# Nanobody contacts with the strand and helix of a STAS domain

The target was a STAS domain-containing protein from Betaproteobacteria, with the sequence: MNDRVEVSGPATVSDASTLLAEGVAALSASNLPVAEFDLTDVTIVDSSLLAVVFGWMRAAKTSGKSIRLTHLPPSFLSLAAVYDVADLLPQH

The starting binder was a nanobody (VHH), with the sequence: QVQLQESGGGLVQPGGSLRLSCAASGDVLSIIVIGWYRQSPGKQRELVATISNGGNIIHVYSVKGRFTISRENAKNAWYLQMNSLKPEDTGVYYCHAILLDGETSWGQGTQVTVSS

Structure prediction before any mutation:
């Protein structure tokens, strides 16, 4: 199964466009209806990761797929709660 | 435009190691993401790993702990270090570039065969 990927490194505003492109490339390479992004090794997070994740969700939906996130950093969950969008994240 | 050339493929025994290289020429400053993909006979090309110009990495779970993608800025070169190779890693490995303007480029591929 090749639809499960791990993301590592910083996920801040300076990384946003390249991380979006990387995740879209991973989605395009997946043959399964759900692509899983494991965030265990993401190091630094700011609010731009929310925009990246929503961008991945839009790209997946356009091609008839969905995404799921696992091992979300606590700081990312806190940001999502501050912006009142935690229930929009595709954790399930 | 960017041209990519892979090297370092070959025949190796299970458990062995190979290091693939991807050399870029042309408009190399426009590269924002380099990826390695592989294609086994009779299968679709699949992602192995990507690395951004900022150092962010995505890799498939099946290569976790075994493959490492890296770059050498001074040489406009990217590498895929493949350790603990298994027969299912056999295939043609391709280097892929995403450019700042959204254009992409593929290399010609290098054969990796893992067999006793």
């Amino acid at each position: 199964m090749n639809d499960r990927v791990e993301v590592s490194g910083p996920a801040t505003v300076s990384d946003a466009s390249t991380l979006l492109a990387e995740g879209v490339a991973a989605l395009s390479a997946s043959n399964l209806p759900v692509a899983e992004f494991d965030l265990t090794d993401v190091t630094i997070v700011d609010s731009s990761l929310l925009a990246v994740v929503f961008g991945w969700m839009r790209a997946a939906k356009t091609s008839g797929k969905s995404i799921r996130l696992t091992h979300l950093p606590p700081s990312f969950l806190s940001l999502a709660a501050v912006y009142d969008v935690a229930d929009l994240l595709p954790q399930h | 435009q960017v041209q990519l050339q892979e090297s370092g493929g070959g025949l190796v025994q299970p458990g062995g190691s190979l290091r693939l290289s991807c050399a870029a020429s042309g408009d190399v400053l426009s590269i924002i993401v380099i990826g390695w993909y592989r294609q086994s006979p009779g299968k679709q090309r699949e992602l192995v790993a990507t690395i951004s110009n900022g150092g962010n990495i995505i890799h498939v779970y099946s290569v976790k702990g075994r493959f490492t993608i890296s770059r050498e800025n001074a040489k406009n070169a990217w590498y895929l270090q493949m350790n603990s190779l298994k027969p299912e890693d056999t295939g043609v490995y391709y280097c892929h570039a995403i450019l700042l303007d959204g254009e992409t480029s593929w290399g010609q591929g290098t054969q990796v065969t893992v067999s006793s």

The site comprised a target strand, Arg4 to Ser8, the loop at Pro10, and a helix face that included Asp15, Thr18, Glu22 and Ala26. Nanobody residues Ile57, His59 and Tyr61 paired backbone to backbone with the strand, while Ile32, Val33, Leu47, Thr50 and Ser52 met the helix. Residues are numbered sequentially along each chain, not by an antibody scheme.

All structures and binding outcomes here were computed, and no measured affinities support them. Each mutant was built on the best design so far, called the current lead, and compared with it.

## Between the strand and the helix

V33Y/I58N changed the nanobody's Val33, in CDR1, which lay against target Glu22, and Ile58, in CDR2, which touched target Val5, Val7 and Glu22. The mutant's predicted grip on the target loosened greatly. No reliable bound structure emerged. Tyrosine may have crowded the helix, or asparagine may have been too polar for the two valines, but the pair did not separate these effects.

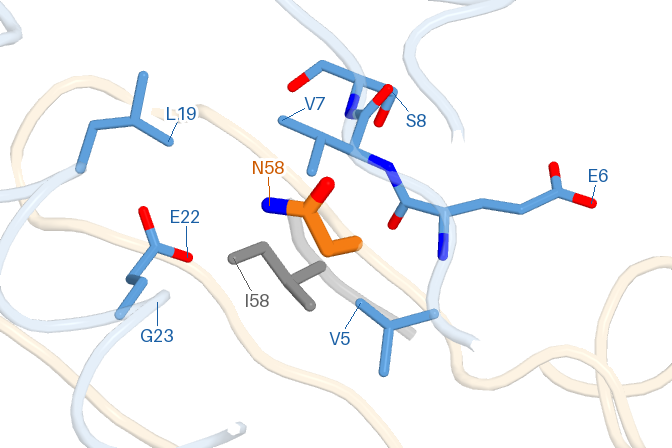
I58N overlaid on the lead's pose near target Val5, Val7 and Glu22, with the old side chain in gray, the new one in orange and target residues in blue. Each close-up shows one of several predicted models, with close polar atoms joined by dashes; the text follows the consensus of the predictions, so the two can differ.

I58A altered only the isoleucine that reached from the target's strand valines to Glu22 on the helix. Predicted affinity went down steeply, and the binder could not be placed with confidence. Alanine is nonpolar but much shorter, so the likely cause was the loss of hydrophobic bulk between strand and helix.

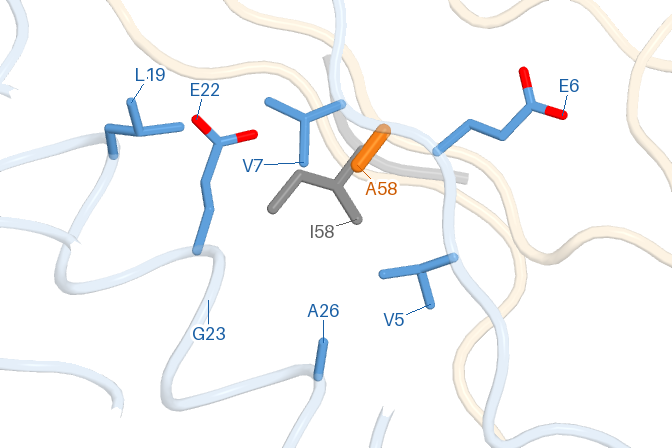
I58A overlaid on the lead's pose, with target Val5, Val7, Leu19 and Glu22.

I32Y replaced a CDR1 isoleucine that rested on target Thr18. As a result, computed affinity decreased. The tyrosine hydrogen-bonded to target Ser17, including its backbone, and lay against Ser17, Thr18 and Ala21. These added contacts did not explain the decline, although hydrogen bonds at an interface edge often gain little because they displace bonds to water.

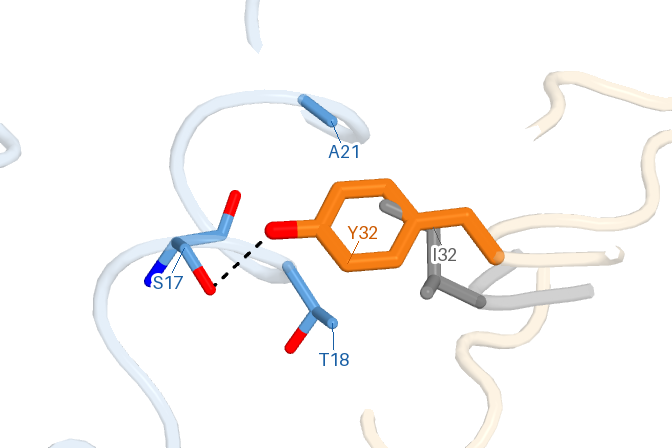
I32Y beside target Ser17, Thr18 and Ala21.

## The CDR2 turn and its flanks

S52Y/N56Y put aromatic rings on both sides of the CDR2 turn, where Ser52 had touched target Thr18 and Asn56 had hydrogen-bonded to the backbone of target Pro10. With these replacements, predicted binding came out far weaker than for the current lead, still the starting design. The model settled on no dependable complex. The turn may have lacked room for one or both rings.

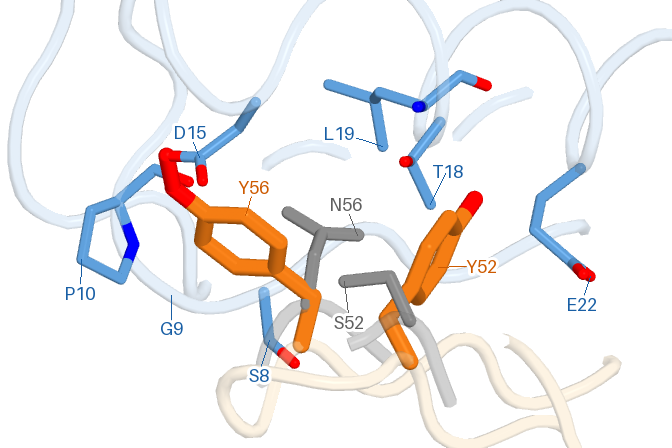
S52Y/N56Y near target Pro10, Asp15, Thr18 and Leu19.

S52D/H59T changed the same serine, next to target Thr18, along with His59, which paired with the backbone of target Glu6 and also lay against that residue. The modelled grip loosened sharply, and the binding orientation became uncertain. Aspartate would bring a negative charge near target Glu22, a plausible penalty, though the threonine could also have contributed.

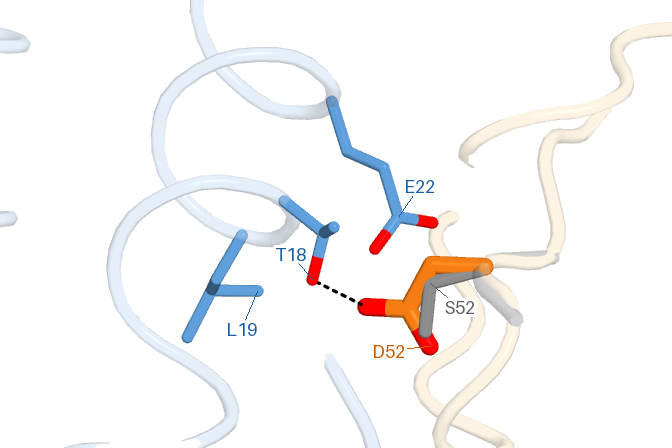
S52D near target Thr18, Leu19 and Glu22.

S52P/N56Q again replaced the nanobody residues that contacted target Thr18 and the Pro10 backbone. Predicted affinity fell a long way, with no trustworthy structure to inspect. Proline restricts the backbone and lacks an amide hydrogen, so it may have distorted the turn. The longer glutamine may also have missed the bond that asparagine made.

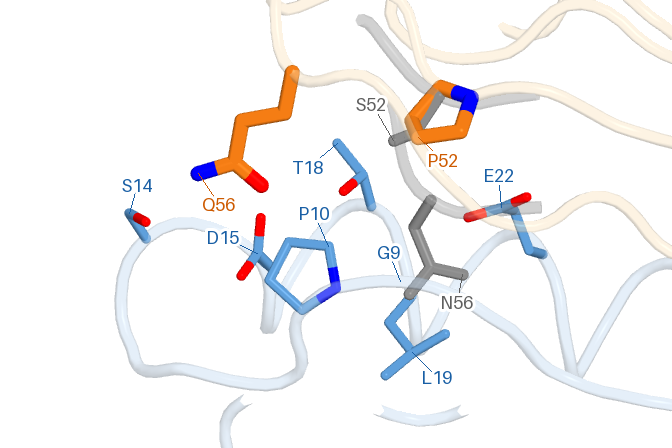
S52P/N56Q overlaid on the lead's pose, with target Pro10, Asp15, Thr18 and Glu22.

T50I/N53W changed two other CDR2 residues: Thr50, which both touched and hydrogen-bonded to target Glu22, and Asn53, which only grazed target Thr18. Expected affinity decreased greatly as a result, and no well-defined binding mode was found. Isoleucine has no hydroxyl to offer the glutamate, and tryptophan added considerable bulk to the turn. Either could have been responsible.

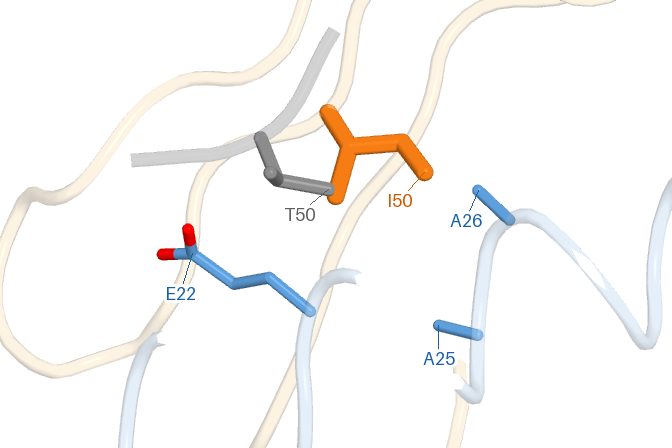
T50I facing target Glu22, Ala25 and Ala26.

## The strand edge and the contact at Thr18

H59M replaced the nanobody histidine that lay against target Glu6 and paired with its backbone. With H59M, predicted binding came out stronger than for the current lead, and this mutant became the new lead. Methionine kept the backbone hydrogen bond but no longer packed against Glu6. The contacts thus offered no clear explanation, though a flexible side chain may have let the paired strands settle more easily.

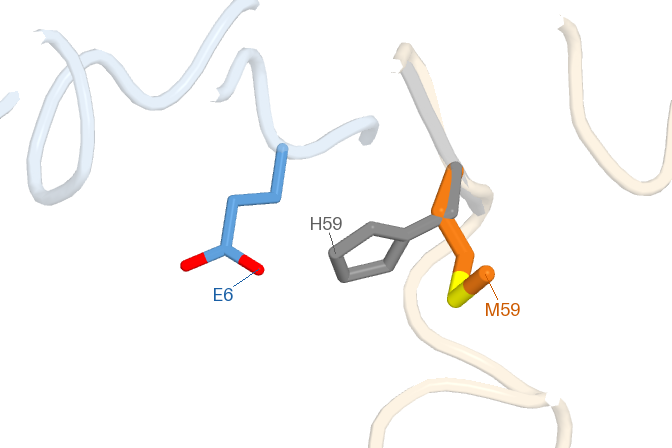
H59M opposite target Glu6.

S52D/N53L, made on the Met59 lead, changed the serine resting on target Thr18 and the asparagine that brushed it. The computed grip loosened greatly. Asp52 hydrogen-bonded to Thr18 and touched both Thr18 and Glu22, which put two negative charges close together, while Leu53 found no consistent partner. Elsewhere, nanobody Asn56 gained contact with target Gly9, and Ile57 gained a backbone hydrogen bond to target Ser8. Charge repulsion probably outweighed these additions, although the leucine's share was unknown.

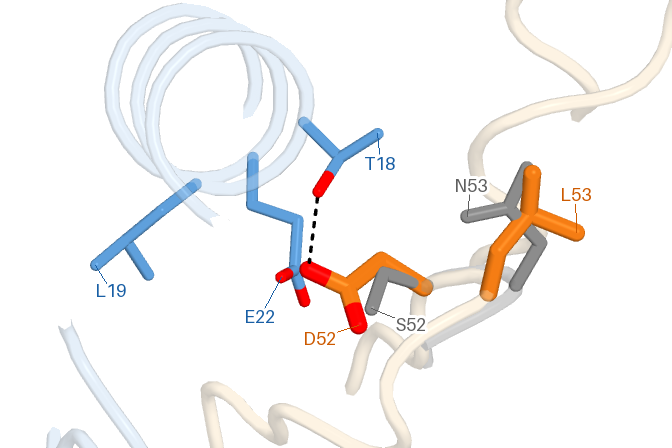
S52D/N53L near target Thr18, Leu19 and Glu22.

S52N, on its own, placed a neutral amide where the serine had met target Thr18. Predicted affinity went down. Asn52 touched and hydrogen-bonded to both Thr18 and Glu22. Nanobody Asn56 gained a bond to the backbone of target Ser8 and contact with Leu19, and Ile57 also added a backbone bond to Ser8. The decline was milder than in the aspartate mutants, consistent with a charge penalty there. The new bonds did not account for it, but the changes at neighboring residues hinted that asparagine shifted a turn that fitted better with serine.

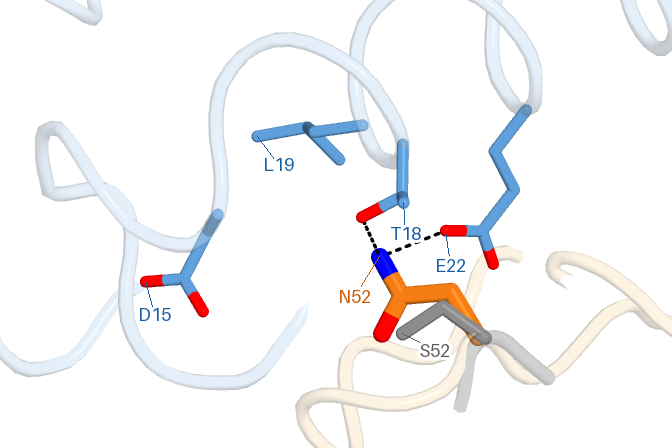
S52N among target Asp15, Thr18, Leu19 and Glu22.

I57L/M59F altered the nanobody residues whose backbones paired with target Ser8 and Glu6, respectively. As a result, modelled affinity decreased. Both backbone bonds survived and nanobody Asn56 gained contact with target Leu19, so no lost interaction explained the outcome. Leucine favors a strand conformation less than the beta-branched isoleucine does, and phenylalanine is more rigid than methionine, but neither effect was isolated.

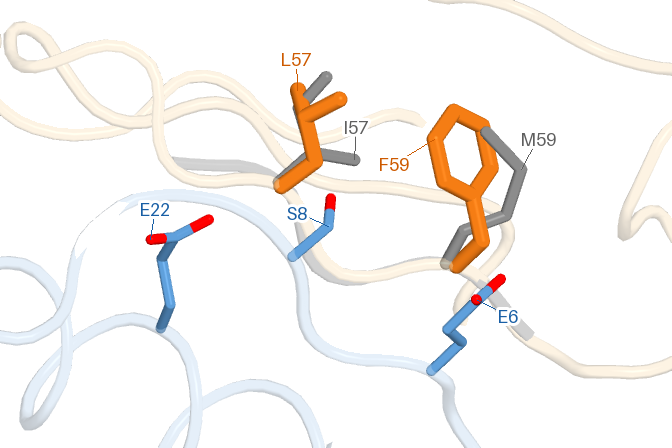
I57L/M59F with target Glu6, Ser8 and Glu22.

## Around Glu22 and the Pro10 loop

V33Q/S52G lengthened the nanobody side chain lying on target Glu22 and removed the one lying on Thr18. With this pair, predicted binding came out much weaker than for the current lead. Gln33 still touched Glu22. Gly52 lost the Thr18 contact and bonded to Glu22 through its backbone, while Asn56 gained contact with target Leu19. A floppier turn, a poorer fit of glutamine in place of the compact valine, or both may have been the cause.

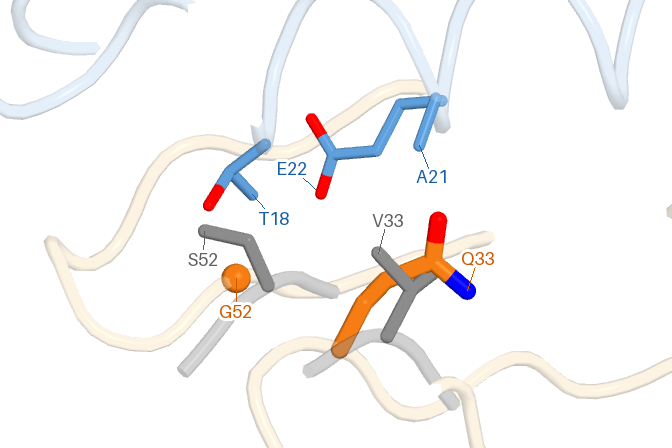
V33Q/S52G beside target Thr18, Ala21 and Glu22.

T50I/M59A replaced the threonine that hydrogen-bonded to target Glu22 and the methionine that paired with the Glu6 backbone. The expected grip loosened. Ile50 lay against target Glu22, Ala25 and Ala26 but lost the hydrogen bond, and nanobody Ser52 formed a backbone bond to Glu22. Ala59 retained the strand pairing. Extra nonpolar contact may not have made up for the missing hydroxyl, though the shorter side chain at 59 could also have mattered. Since Ile50 was compatible with a defined complex here, Trp53 may have contributed to the larger drop seen with T50I/N53W.

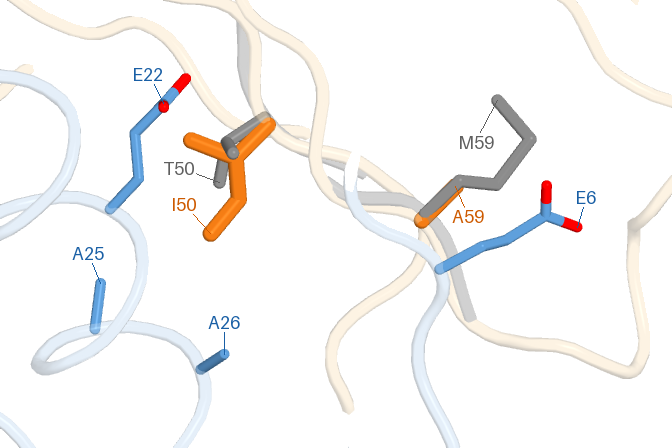
T50I/M59A with target Glu6, Glu22, Ala25 and Ala26.

V33L/M59H enlarged the valine on target Glu22 and restored the original histidine opposite the Glu6 backbone. Predicted affinity went down steeply, and no convincing complex was obtained. The reversion presumably gave up the benefit of Met59. However, this mutant differed from the starting design only by V33L, and that design had a defined interface, which implicated the leucine. Together with the tyrosine and glutamine mutants, this suggested little room at position 33.

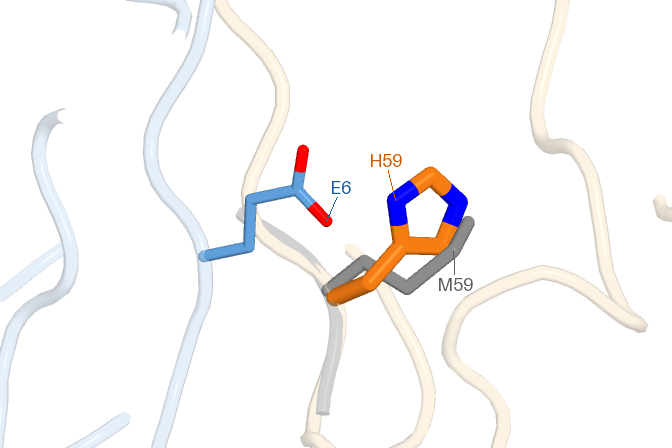
M59H opposite target Glu6.

I58A was then tested on the Met59 lead, shortening the side chain that contacted target Val5, Val7 and Glu22. Computed affinity decreased greatly as a result, and the binder again had no reliable placement. The same outcome on two backgrounds supported a role for Ile58 as a hydrophobic anchor.

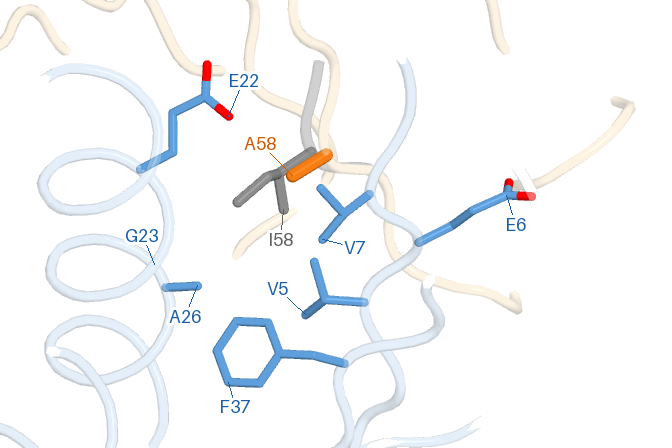
I58A among target Val5, Val7, Glu22, Ala26 and Phe37.

N56V/I57T changed the asparagine that hydrogen-bonded to the backbone of target Pro10 and the isoleucine that paired with the backbone of Ser8. With these replacements, predicted binding came out stronger than for the current lead, and both were carried forward. Val56 gave up the hydrogen bond and instead packed against target Pro10 and Asp15, while Thr57 kept the Ser8 pairing. A compact nonpolar side chain may have suited the proline ring, and both new residues are beta-branched, which favors an extended backbone. Neither was tested alone, so the gain belonged to the pair.

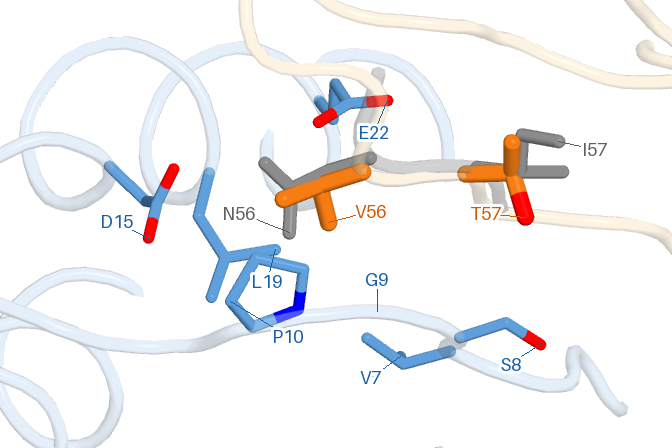
N56V/I57T near target Ser8, Gly9, Pro10 and Asp15.

## The assembled interface

The best design overall carried N56V/I57T/H59M and was predicted to bind far better than the starting nanobody. Its sequence was: QVQLQESGGGLVQPGGSLRLSCAASGDVLSIIVIGWYRQSPGKQRELVATISNGGVTIMVYSVKGRFTISRENAKNAWYLQMNSLKPEDTGVYYCHAILLDGETSWGQGTQVTVSS

Its interface was modelled with confidence and retained the strand pairing and helix contacts. The framework also contributed. Nanobody Tyr61 hydrogen-bonded to target Arg4 and Asp38 and lay against both of them and Val5. Nanobody Lys64 formed a salt bridge with target Glu6, Leu47 rested on target Ala26, and Gln44 hydrogen-bonded to target Asn31. None of these framework positions was varied.

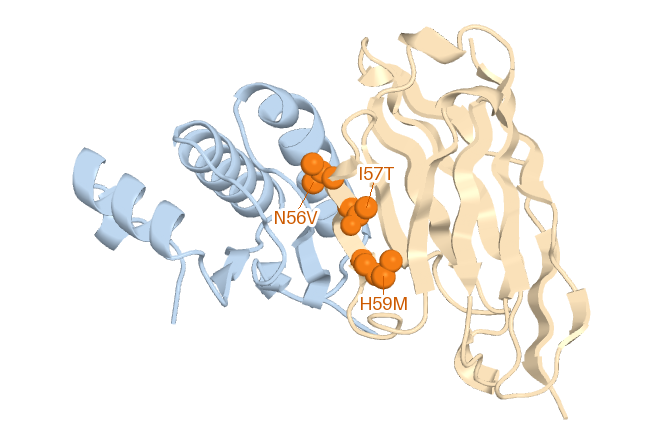
The final complex, with the target in pale blue, the nanobody in pale orange and the side chains that differ from the start as orange spheres.

## What the target favored

The predictions favored a binder that extended the target's sheet, pairing positions 57, 59 and 61 with target Ser8, Glu6 and Arg4. Isoleucine at 58, spanning target Val5, Val7 and Glu22, was the clearest side-chain requirement. The gains came on either side of it, from methionine at 59 and from valine at 56, against target Pro10, combined with threonine at 57.

On the helix face, the predictions favored the original aliphatic and small hydroxyl-bearing residues: Ile32 and Ser52 against target Thr18, and Val33 and Thr50 against target Glu22, with Thr50 supplying a hydrogen bond. They argued against shortening Ile58, enlarging position 32 or 33, replacing Ser52, or bringing a negative charge near Glu22, although several of these inferences rested on paired replacements. Additional hydrogen bonds were a poor guide, since I32Y and S52N each added them and each lowered predicted affinity.